# Reshaping a nanobody against a peroxiredoxin

The target was a thioredoxin-dependent peroxiredoxin from Lipirellula parvula, a member of a family of peroxide-reducing enzymes. The site spanned strands, loops and short stretches of helix, and mixed charged side chains with small and nonpolar ones.

Target sequence: MLRFLSLTCFAALLAATAMTAHADETKPVDLKVGDKAPKFAGDNDEGKAWKSDDHVGKKIIVLYFYPKDMTPGCTKQACTYRDMQKDFTGKDVEIIGVSGDSVESHQNFKSEHELNFTLLADPKGEIAKAFGVKLLSNSPDSIVTSRWTFIIDDEGKIAYKNDKVDAAKDPTTVLKVIEELEAKKS

Starting nanobody: QVQLQESGGGLVQAGGSLRLSCAASGRTSSLIYVGWFRQAPGKEREFVATVNLYVDYTVYADFVKGRFTLSRDNAKNMVYLQMNSLKPEDTAVYYCGARELSTNFDRPDAYAYWGQGTQVTVSS

Computed backbone of the complex, before any changes:
Amino acid sequence: MLRFLSLTCFAALLAATAMTAHADETKPVDLKVGDKAPKFAGDNDEGKAWKSDDHVGKKIIVLYFYPKDMTPGCTKQACTYRDMQKDFTGKDVEIIGVSGDSVESHQNFKSEHELNFTLLADPKGEIAKAFGVKLLSNSPDSIVTSRWTFIIDDEGKIAYKNDKVDAAKDPTTVLKVIEELEAKKS
Amino acid sequence: QVQLQESGGGLVQAGGSLRLSCAASGRTSSLIYVGWFRQAPGKEREFVATVNLYVDYTVYADFVKGRFTLSRDNAKNMVYLQMNSLKPEDTAVYYCGARELSTNFDRPDAYAYWGQGTQVTVSS
């Protein structure tokens, strides 16, 4: 009795756990325009928790993923968003940058270039995974994302996805998309 | 203010199992991570496993390698650590910790709230 019970439970547990544990973890996320934005959170550049439920569904959110702080392309992209801040705030749009860099790195990046929007630290790729963003590096200490941009509309749905972002043109392209979104509201 | 209370520790033979529980009370809505750490005599407190309560993301230390499973019951503000295939080197005081931030979730010095700990002893 005891030996049959032990063997049966062991075999059943192994089969069940193996089948269920890996199916969802290996399938890539592929968000489409019209999908509800996934829930996400990160620490902002002030070392404070930032939760998507406090922001999504209230404003249009530009959520852009970039590889790494202080690199030339990423710096140009961020500085262009900085310089266009009045265009976005005048349309009630929130800009959020995401990378695998630490809070401290984001603080330095923001201070060095006088950036004026939120940066979220995603060193383990929690946010990138939620949005299906392609990783260029899976280092256990800090991930490196590809350059992707999403727009989340004021109803919390994905309104735009670009997985081949041009760093120099991204902020201008995003603004044009937002203007088109606003023109369709009637 | 958050209060944490661990339970479920005890003495078990090598190869055996224990289930630890962490009850969270107080202002728990601000918590991002609740996790388990352990401290053997003469050693530093080390990371075991943690869960992001907001996005349901779970992380395990490499040494657990599928032997431990972390789960939770949000309605009861409970986090559980199922420990299987226990080894004598798993002997330690196990602490539940809670953190209001997303980064540094595997660093004991980053956690703001701690329980009193529960002793786990694995005999050979």
């Amino acid at each position: 009795m005891l030996r049959f019970l032990s063997l049966t439970c062991f075999a059943a547990l192994l089969a069940a756990t193996a089948m269920t544990a890996h199916a969802d973890e290996t399938k890539p996320v592929d968000l489409k325009v019209g999908d509800k934005a996934p829930k996400f959170a990160g620490d902002n550049d002030e070392g404070k928790a930032w939760k998507s439920d406090d922001h999504v569904g209230k404003k249009i959110i530009v959520l852009y993923f970039y590889p790494k702080d202080m690199t030339p392309g990423c710096t140009k992209q961020a500085c262009t968003y900085r310089d266009m801040q009045k265009d976005f705030t005048g349309k009630d749009v929130e800009i959020i940058g995401v990378s695998g860099d630490s809070v401290e790195s984001h603080q330095n990046f923001k201070s060095e270039h006088e950036l004026n929007f939120t940066l979220l630290a995603d060193p383990k790729g929690e946010i990138a995974k939620a949005f299906g963003v392609k990783l260029l590096s899976n280092s256990p200490d800090s991930i490196v994302t590809s350059r992707w941009t999403f727009i989340i509309d004021d109803e919390g749905k994905i309104a735009y996805k670009n997985d081949k972002v041009d760093a120099a043109k991204d902020p201008t392209t995003v603004l044009k998309v937002i203007e088109e979104l606003e023109a369709k509201k009637s | 203010q958050v209060q944490l209370q661990e339970s479920g520790g005890g003495l078990v033979q090598a190869g055996g199992s224990l289930r630890l529980s962490c009850a969270a009370s107080g202002r728990t809505s601000s918590l991002i991570y609740v996790g388990w750490f352990r401290q053997a005599p003469g050693k530093e407190r080390e990371f075991v496993a943690t869960v992001n309560l907001y996005v349901d993301y779970t992380v395990y230390a490499d040494f657990v390698k599928g032997r431990f499973t972390l789960s939770r019951d949000n309605a009861k503000n409970m986090v559980y650590l199922q420990m299987n295939s226990l080894k004598p080197e798993d002997t330690a005081v196990y602490y539940c910790g809670a953190r209001e931030l997303s980064t540094n979730f595997d660093r004991p010095d980053a956690y703001a709230y701690w329980g009193q700990g529960t002793q786990v002893t694995v005999s050979s």

All structures were computed, and the effect of each replacement was inferred from a computational prediction rather than measured. Residues are numbered sequentially along each chain, not by an antibody scheme. Each mutant was built on, and compared with, the best sequence so far, called the working design.

## 1. Tyr54Trp/Leu101His

In the Tyr54Trp/Leu101His mutant, predicted recognition of the target was poorer than in the starting design. In CDR2, Tyr54 had rested against target Lys39, Phe40, Ala41 and Lys51 and hydrogen-bonded to Ser52 and Asp53. In CDR3, Leu101 had touched target Asp43, Lys48 and Ala49. The mutant could not be placed reliably, so neither replacement could be singled out.

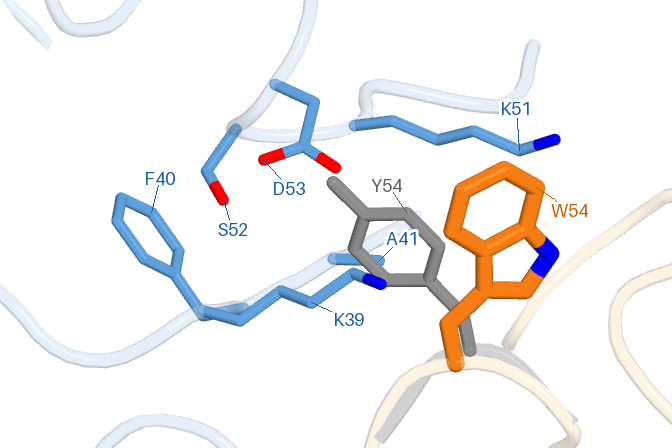
Tyr54Trp overlaid on the earlier pose near target Phe40, Lys51 and Asp53, with the old side chain gray, the new one orange and target residues blue. Here and below, any dashes link polar atoms that lie close in one sampled model; a bond that most other predictions lack is treated as absent in the text.

## 2. Tyr54Trp/Tyr57Phe

Engineered into the working design, Tyr54Trp/Tyr57Phe loosened predicted binding. Tyr57, also in CDR2, had leaned on target Glu126. Both replacements removed a hydroxyl, but without a dependable pose the cause remained unclear.

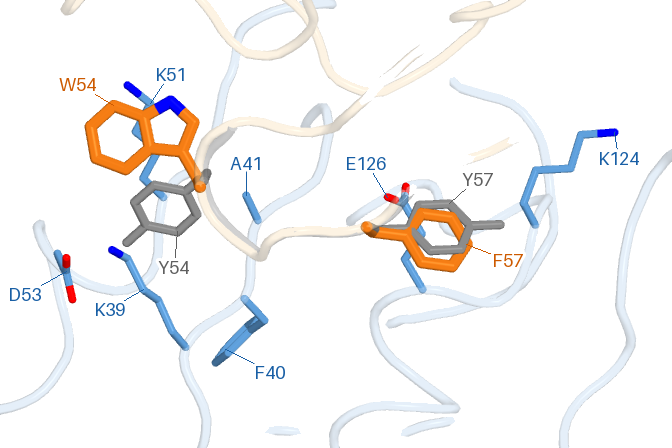
Tyr54Trp/Tyr57Phe overlaid on the earlier pose, with target Phe40, Lys51, Lys124 and Glu126.

## 3. Tyr33Arg/Leu101His

With Tyr33Arg/Leu101His included, the binder was predicted to outbind the working design by a wide margin. In CDR1, the hydrogen bond from Tyr33 to target Glu126 became a salt bridge from Arg33. His101 kept contact with target Asp43 and Lys48 and added hydrogen bonds to Asp43 and the Gly47 backbone, which leucine's side chain cannot make.

The pose shifted, bringing binder Ile32, Val55 and Tyr57 against target Ala41, Glu126 and Lys129, respectively. Both new residues plausibly suited their acidic neighbours, though their contributions could not be separated. This mutant became the working design.

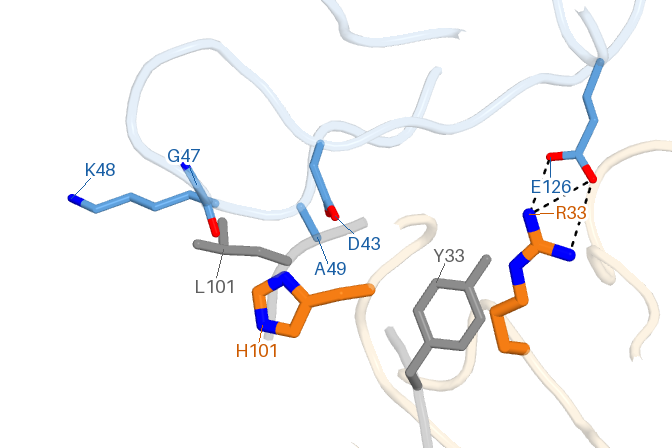
Tyr33Arg/Leu101His with target Asp43, Gly47, Lys48 and Glu126.

## 4. Asn52Asp

The CDR2 replacement Asn52Asp greatly weakened predicted binding. Asn52 had hydrogen-bonded to target Glu126, whereas aspartate held no stable contact. Exchanging an amide donor for a negative charge probably repelled the glutamate. The binder moved, and despite some new contacts, its Ile32 lost target Ala41 and Lys51 and its Tyr54 lost Phe40.

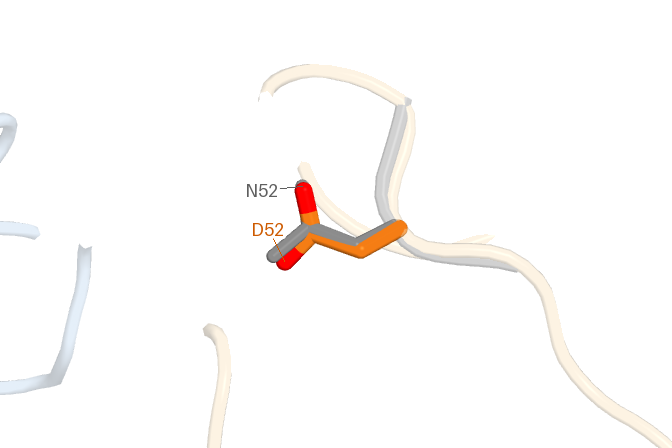
Asn52Asp, with the old binder overlaid on the new pose and no target residue close enough to draw.

## 5. Tyr54Trp

In the Tyr54Trp mutant, predicted recognition improved, and the replacement was kept. Tryptophan gave up target Lys39 and the hydrogen bond to Asp53, but lay against Phe40, Ala41, Lys51 and Asp53. As the pose adjusted, binder Ile32 reached target Ala49 and binder Asn52 bonded to the Ala41 backbone.

The broader ring may have covered this patch better. Since Trp54 had also appeared in two poorer mutants, its value apparently depended on the surrounding sequence.

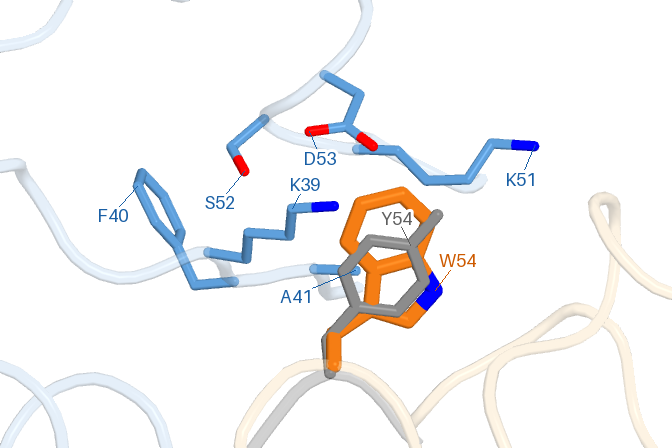
Tyr54Trp with target Lys39, Phe40, Ala41, Lys51 and Asp53.

## 6. Arg33Lys

Introduced into the working design, Arg33Lys loosened modelled binding. The salt bridge to target Glu126 survived, and binder Tyr57 even gained a hydrogen bond to the target Lys124 backbone, so the contacts did not explain the decline. Arginine's forked guanidinium may grip a carboxylate better than lysine's single amine.

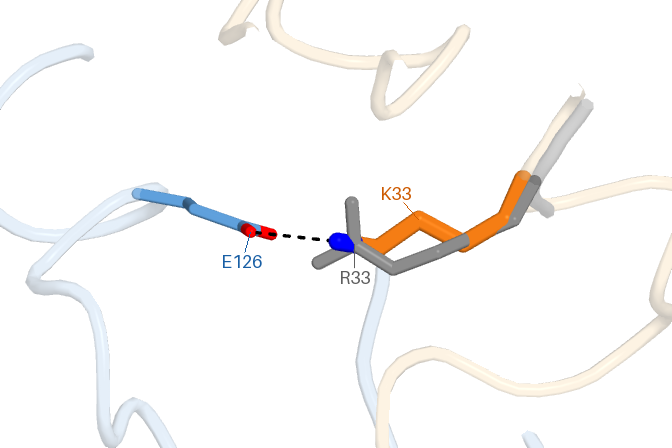
Arg33Lys with target Glu126.

## 7. Arg33Lys/Phe105Leu

Carrying Arg33Lys/Phe105Leu, the binder was expected to fall far short of the working design. Phe105 in CDR3 had lain against target Lys124, and the mutant had no trustworthy pose. The drop exceeded that of Arg33Lys alone, suggesting that the aromatic ring mattered, at least alongside Lys33.

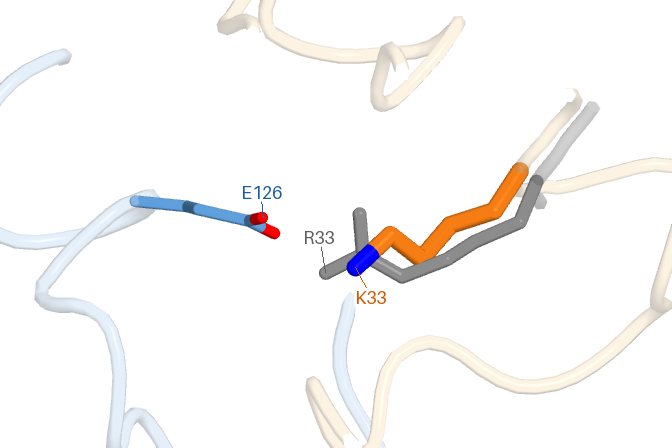
Arg33Lys with target Glu126.

## 8. Val55Leu

The CDR2 replacement Val55Leu sharply weakened predicted binding. Valine had sat among target Phe40, Glu126 and Ala130. Leucine touched Ile127 instead of Ala130, and binder Asn52 lost its bond to the target Ala41 backbone. The space seemed too tight for a longer side chain.

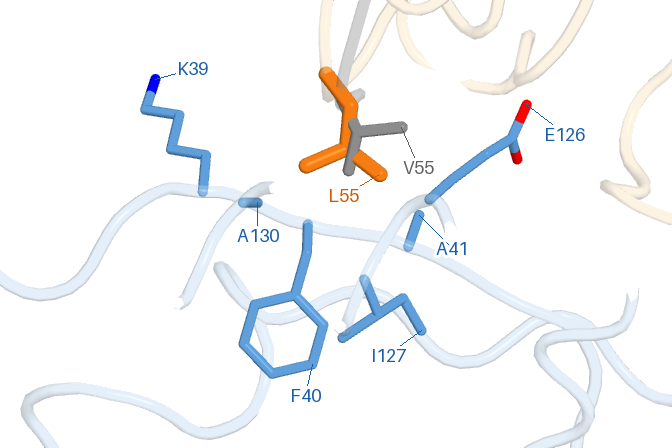
Val55Leu with target Phe40, Glu126, Ile127 and Ala130.

## 9. Tyr57Trp/Ser102Glu

In the Tyr57Trp/Ser102Glu mutant, predicted recognition was far poorer, and no reliable pose emerged. Tyr57 had contacted target Glu126 and hydrogen-bonded to Lys129. Ser102 in CDR3 had nestled against target Gly42, with backbone-mediated hydrogen bonds to Asp43. Glutamate may have brought unwelcome bulk and charge there, but tryptophan could also have contributed.

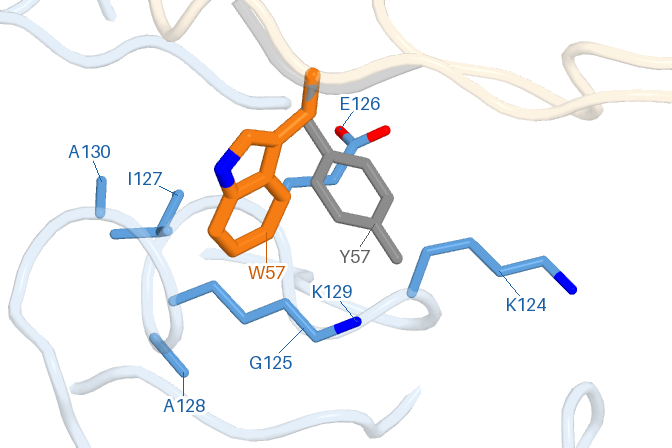
Tyr57Trp overlaid on the earlier pose near target Lys124, Glu126 and Lys129.

## 10. Thr103His

Built into CDR3 of the working design, Thr103His loosened predicted binding. Histidine kept the backbone hydrogen bond to target Asp43 but lost threonine's side-chain bond, and touched target Val103 instead of Pro123. The short hydroxyl was probably better placed for the aspartate.

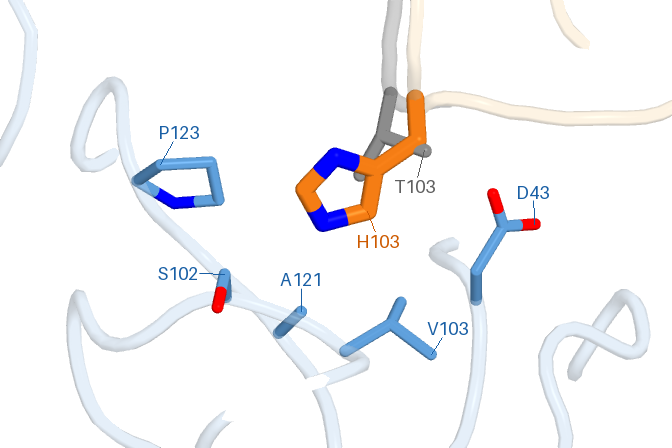
Thr103His with target Asp43, Val103 and Pro123.

## 11. Glu100Met/Phe105Gly

With Glu100Met/Phe105Gly in CDR3, the binder was predicted to underperform the working design. Position 100 only grazed target Ala49 before and after, while glycine lost the contact Phe105 had made with target Lys124. The missing ring was the likelier cause, though it was not tested alone.

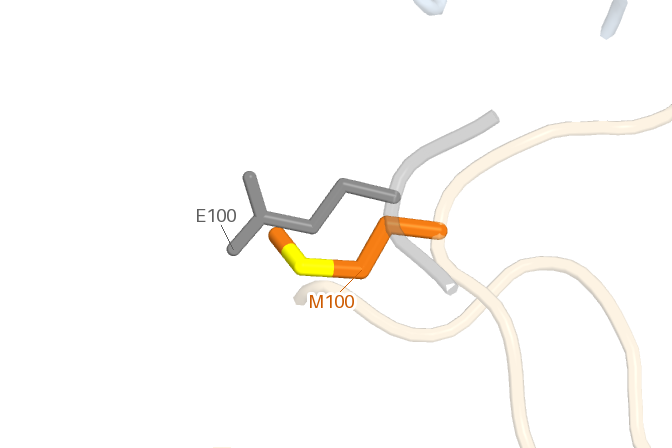
Glu100Met, with no target residue close enough to draw.

## 12. Val55Gln/Ser102Tyr

The CDR2 and CDR3 pair Val55Gln/Ser102Tyr greatly weakened predicted binding and left the pose uncertain. Glutamine put a longer, polar group where valine had met target Phe40 and Ala130, and tyrosine put a ring where serine had met target Gly42. Either could have crowded the interface.

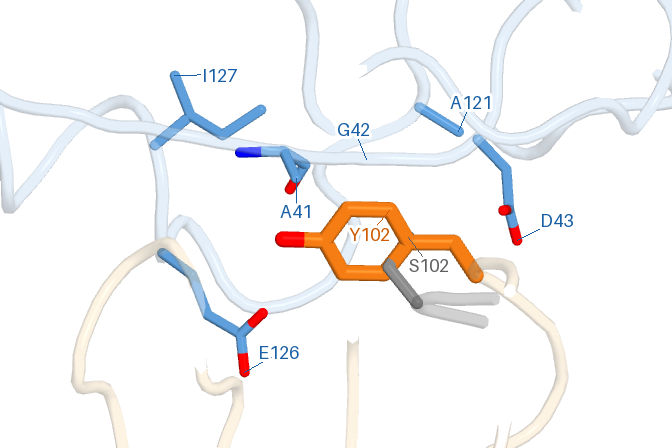
Ser102Tyr overlaid on the earlier pose near target Ala41, Gly42 and Asp43.

## 13. Tyr57Arg/Ser102Phe

In the Tyr57Arg/Ser102Phe mutant, modelled recognition was far poorer, again without a credible pose. Arginine may have been repelled by target Lys129, which Tyr57 had contacted. Every mutant enlarging binder Ser102 had now fared badly, hinting at little room beside target Gly42, although each carried a second replacement.

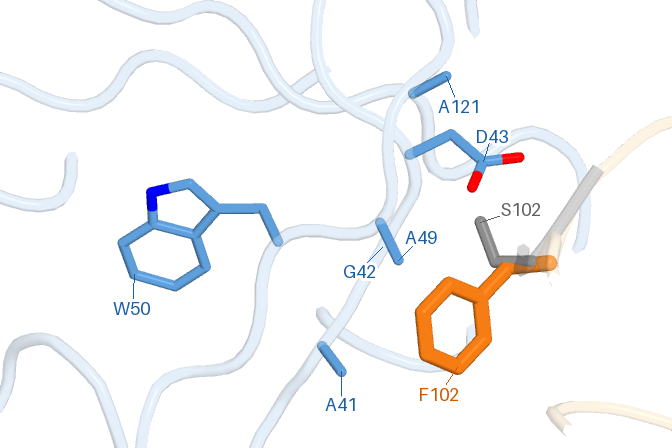
Ser102Phe with target Ala41, Gly42, Asp43 and Trp50.

## 14. Ser30Asn/Tyr57Phe

Engineered into the working design, Ser30Asn/Tyr57Phe tightened predicted binding, and both replacements were kept. In CDR1, Ser30 had only brushed target Lys51, whereas the longer asparagine hydrogen-bonded to it. Phe57 lost the hydrogen bond to target Lys129 but rested against Lys124, Glu126 and Lys129, whose carbon stems can suit a nonpolar ring. Neither replacement could be credited alone, and Phe57 had been part of a poorer mutant earlier.

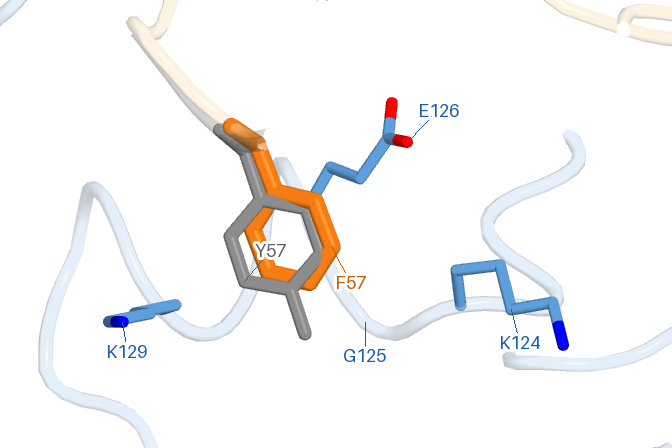
Tyr57Phe with target Lys124, Glu126 and Lys129.

## 15. Trp54Tyr/His101Gly

With Trp54Tyr/His101Gly included, the binder was expected to trail the working design. Tyrosine regained target Lys39 and the hydrogen bond to Asp53, and binder Ile32 touched target Lys51 again. Glycine, however, lost histidine's bonds to target Asp43 and Gly47 and its contact with Lys48. Both the smaller ring and the missing histidine probably cost something.

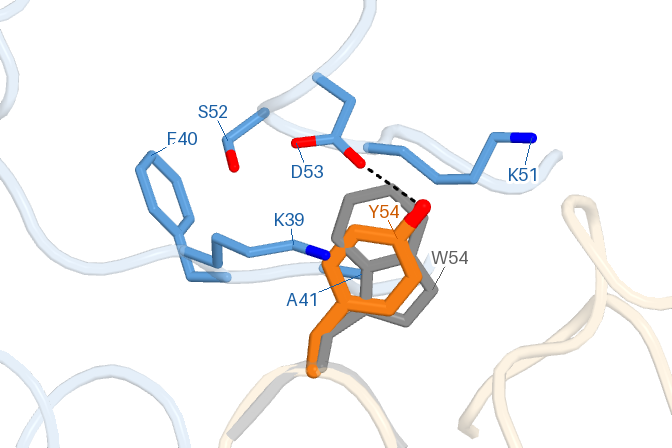
Trp54Tyr with target Lys39, Phe40, Lys51 and Asp53.

## The resulting design

The best design was mutant 14, carrying Ser30Asn/Tyr33Arg/Tyr54Trp/Tyr57Phe/Leu101His. Its interface was modelled with confidence, and its predicted binding far exceeded that of the starting nanobody.

Final sequence: QVQLQESGGGLVQAGGSLRLSCAASGRTSNLIRVGWFRQAPGKEREFVATVNLWVDFTVYADFVKGRFTLSRDNAKNMVYLQMNSLKPEDTAVYYCGAREHSTNFDRPDAYAYWGQGTQVTVSS

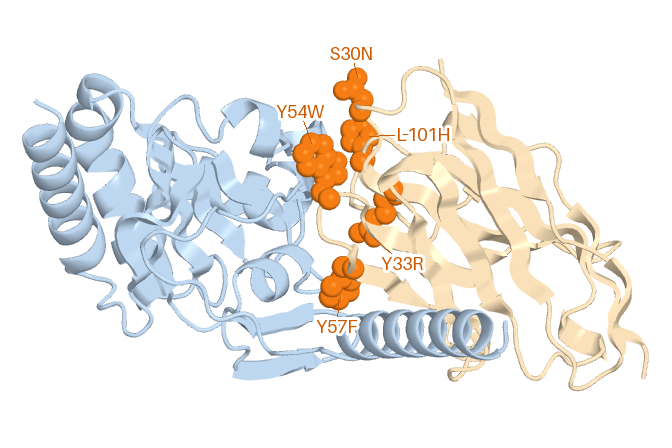
The final complex, with the target pale blue, the binder pale orange and side chains differing from the start as orange spheres.

## What this target wants from a binder

The predictions favored complementary partners for two target acids. Glu126 was best served by binder Arg33 and the neutral amide of Asn52. Asp43 drew hydrogen bonds from binder His101, Ser102 and Thr103.

Around these anchors, the favored binder had Trp54 over target Phe40 and Ala41, compact Val55 beside target Ala130, and Phe57 and Phe105 against target Lys124. Binder Asn30 added a hydrogen bond to target Lys51.

The predictions argued against lysine at binder position 33, aspartate at 52, longer side chains at 55 and histidine at 103. More tentatively, since these came only in pairs, they disfavored bulk at 102, tryptophan or arginine at 57, and losing the ring at 101 or 105. Context mattered too: replacements found in poorer mutants later joined the best design.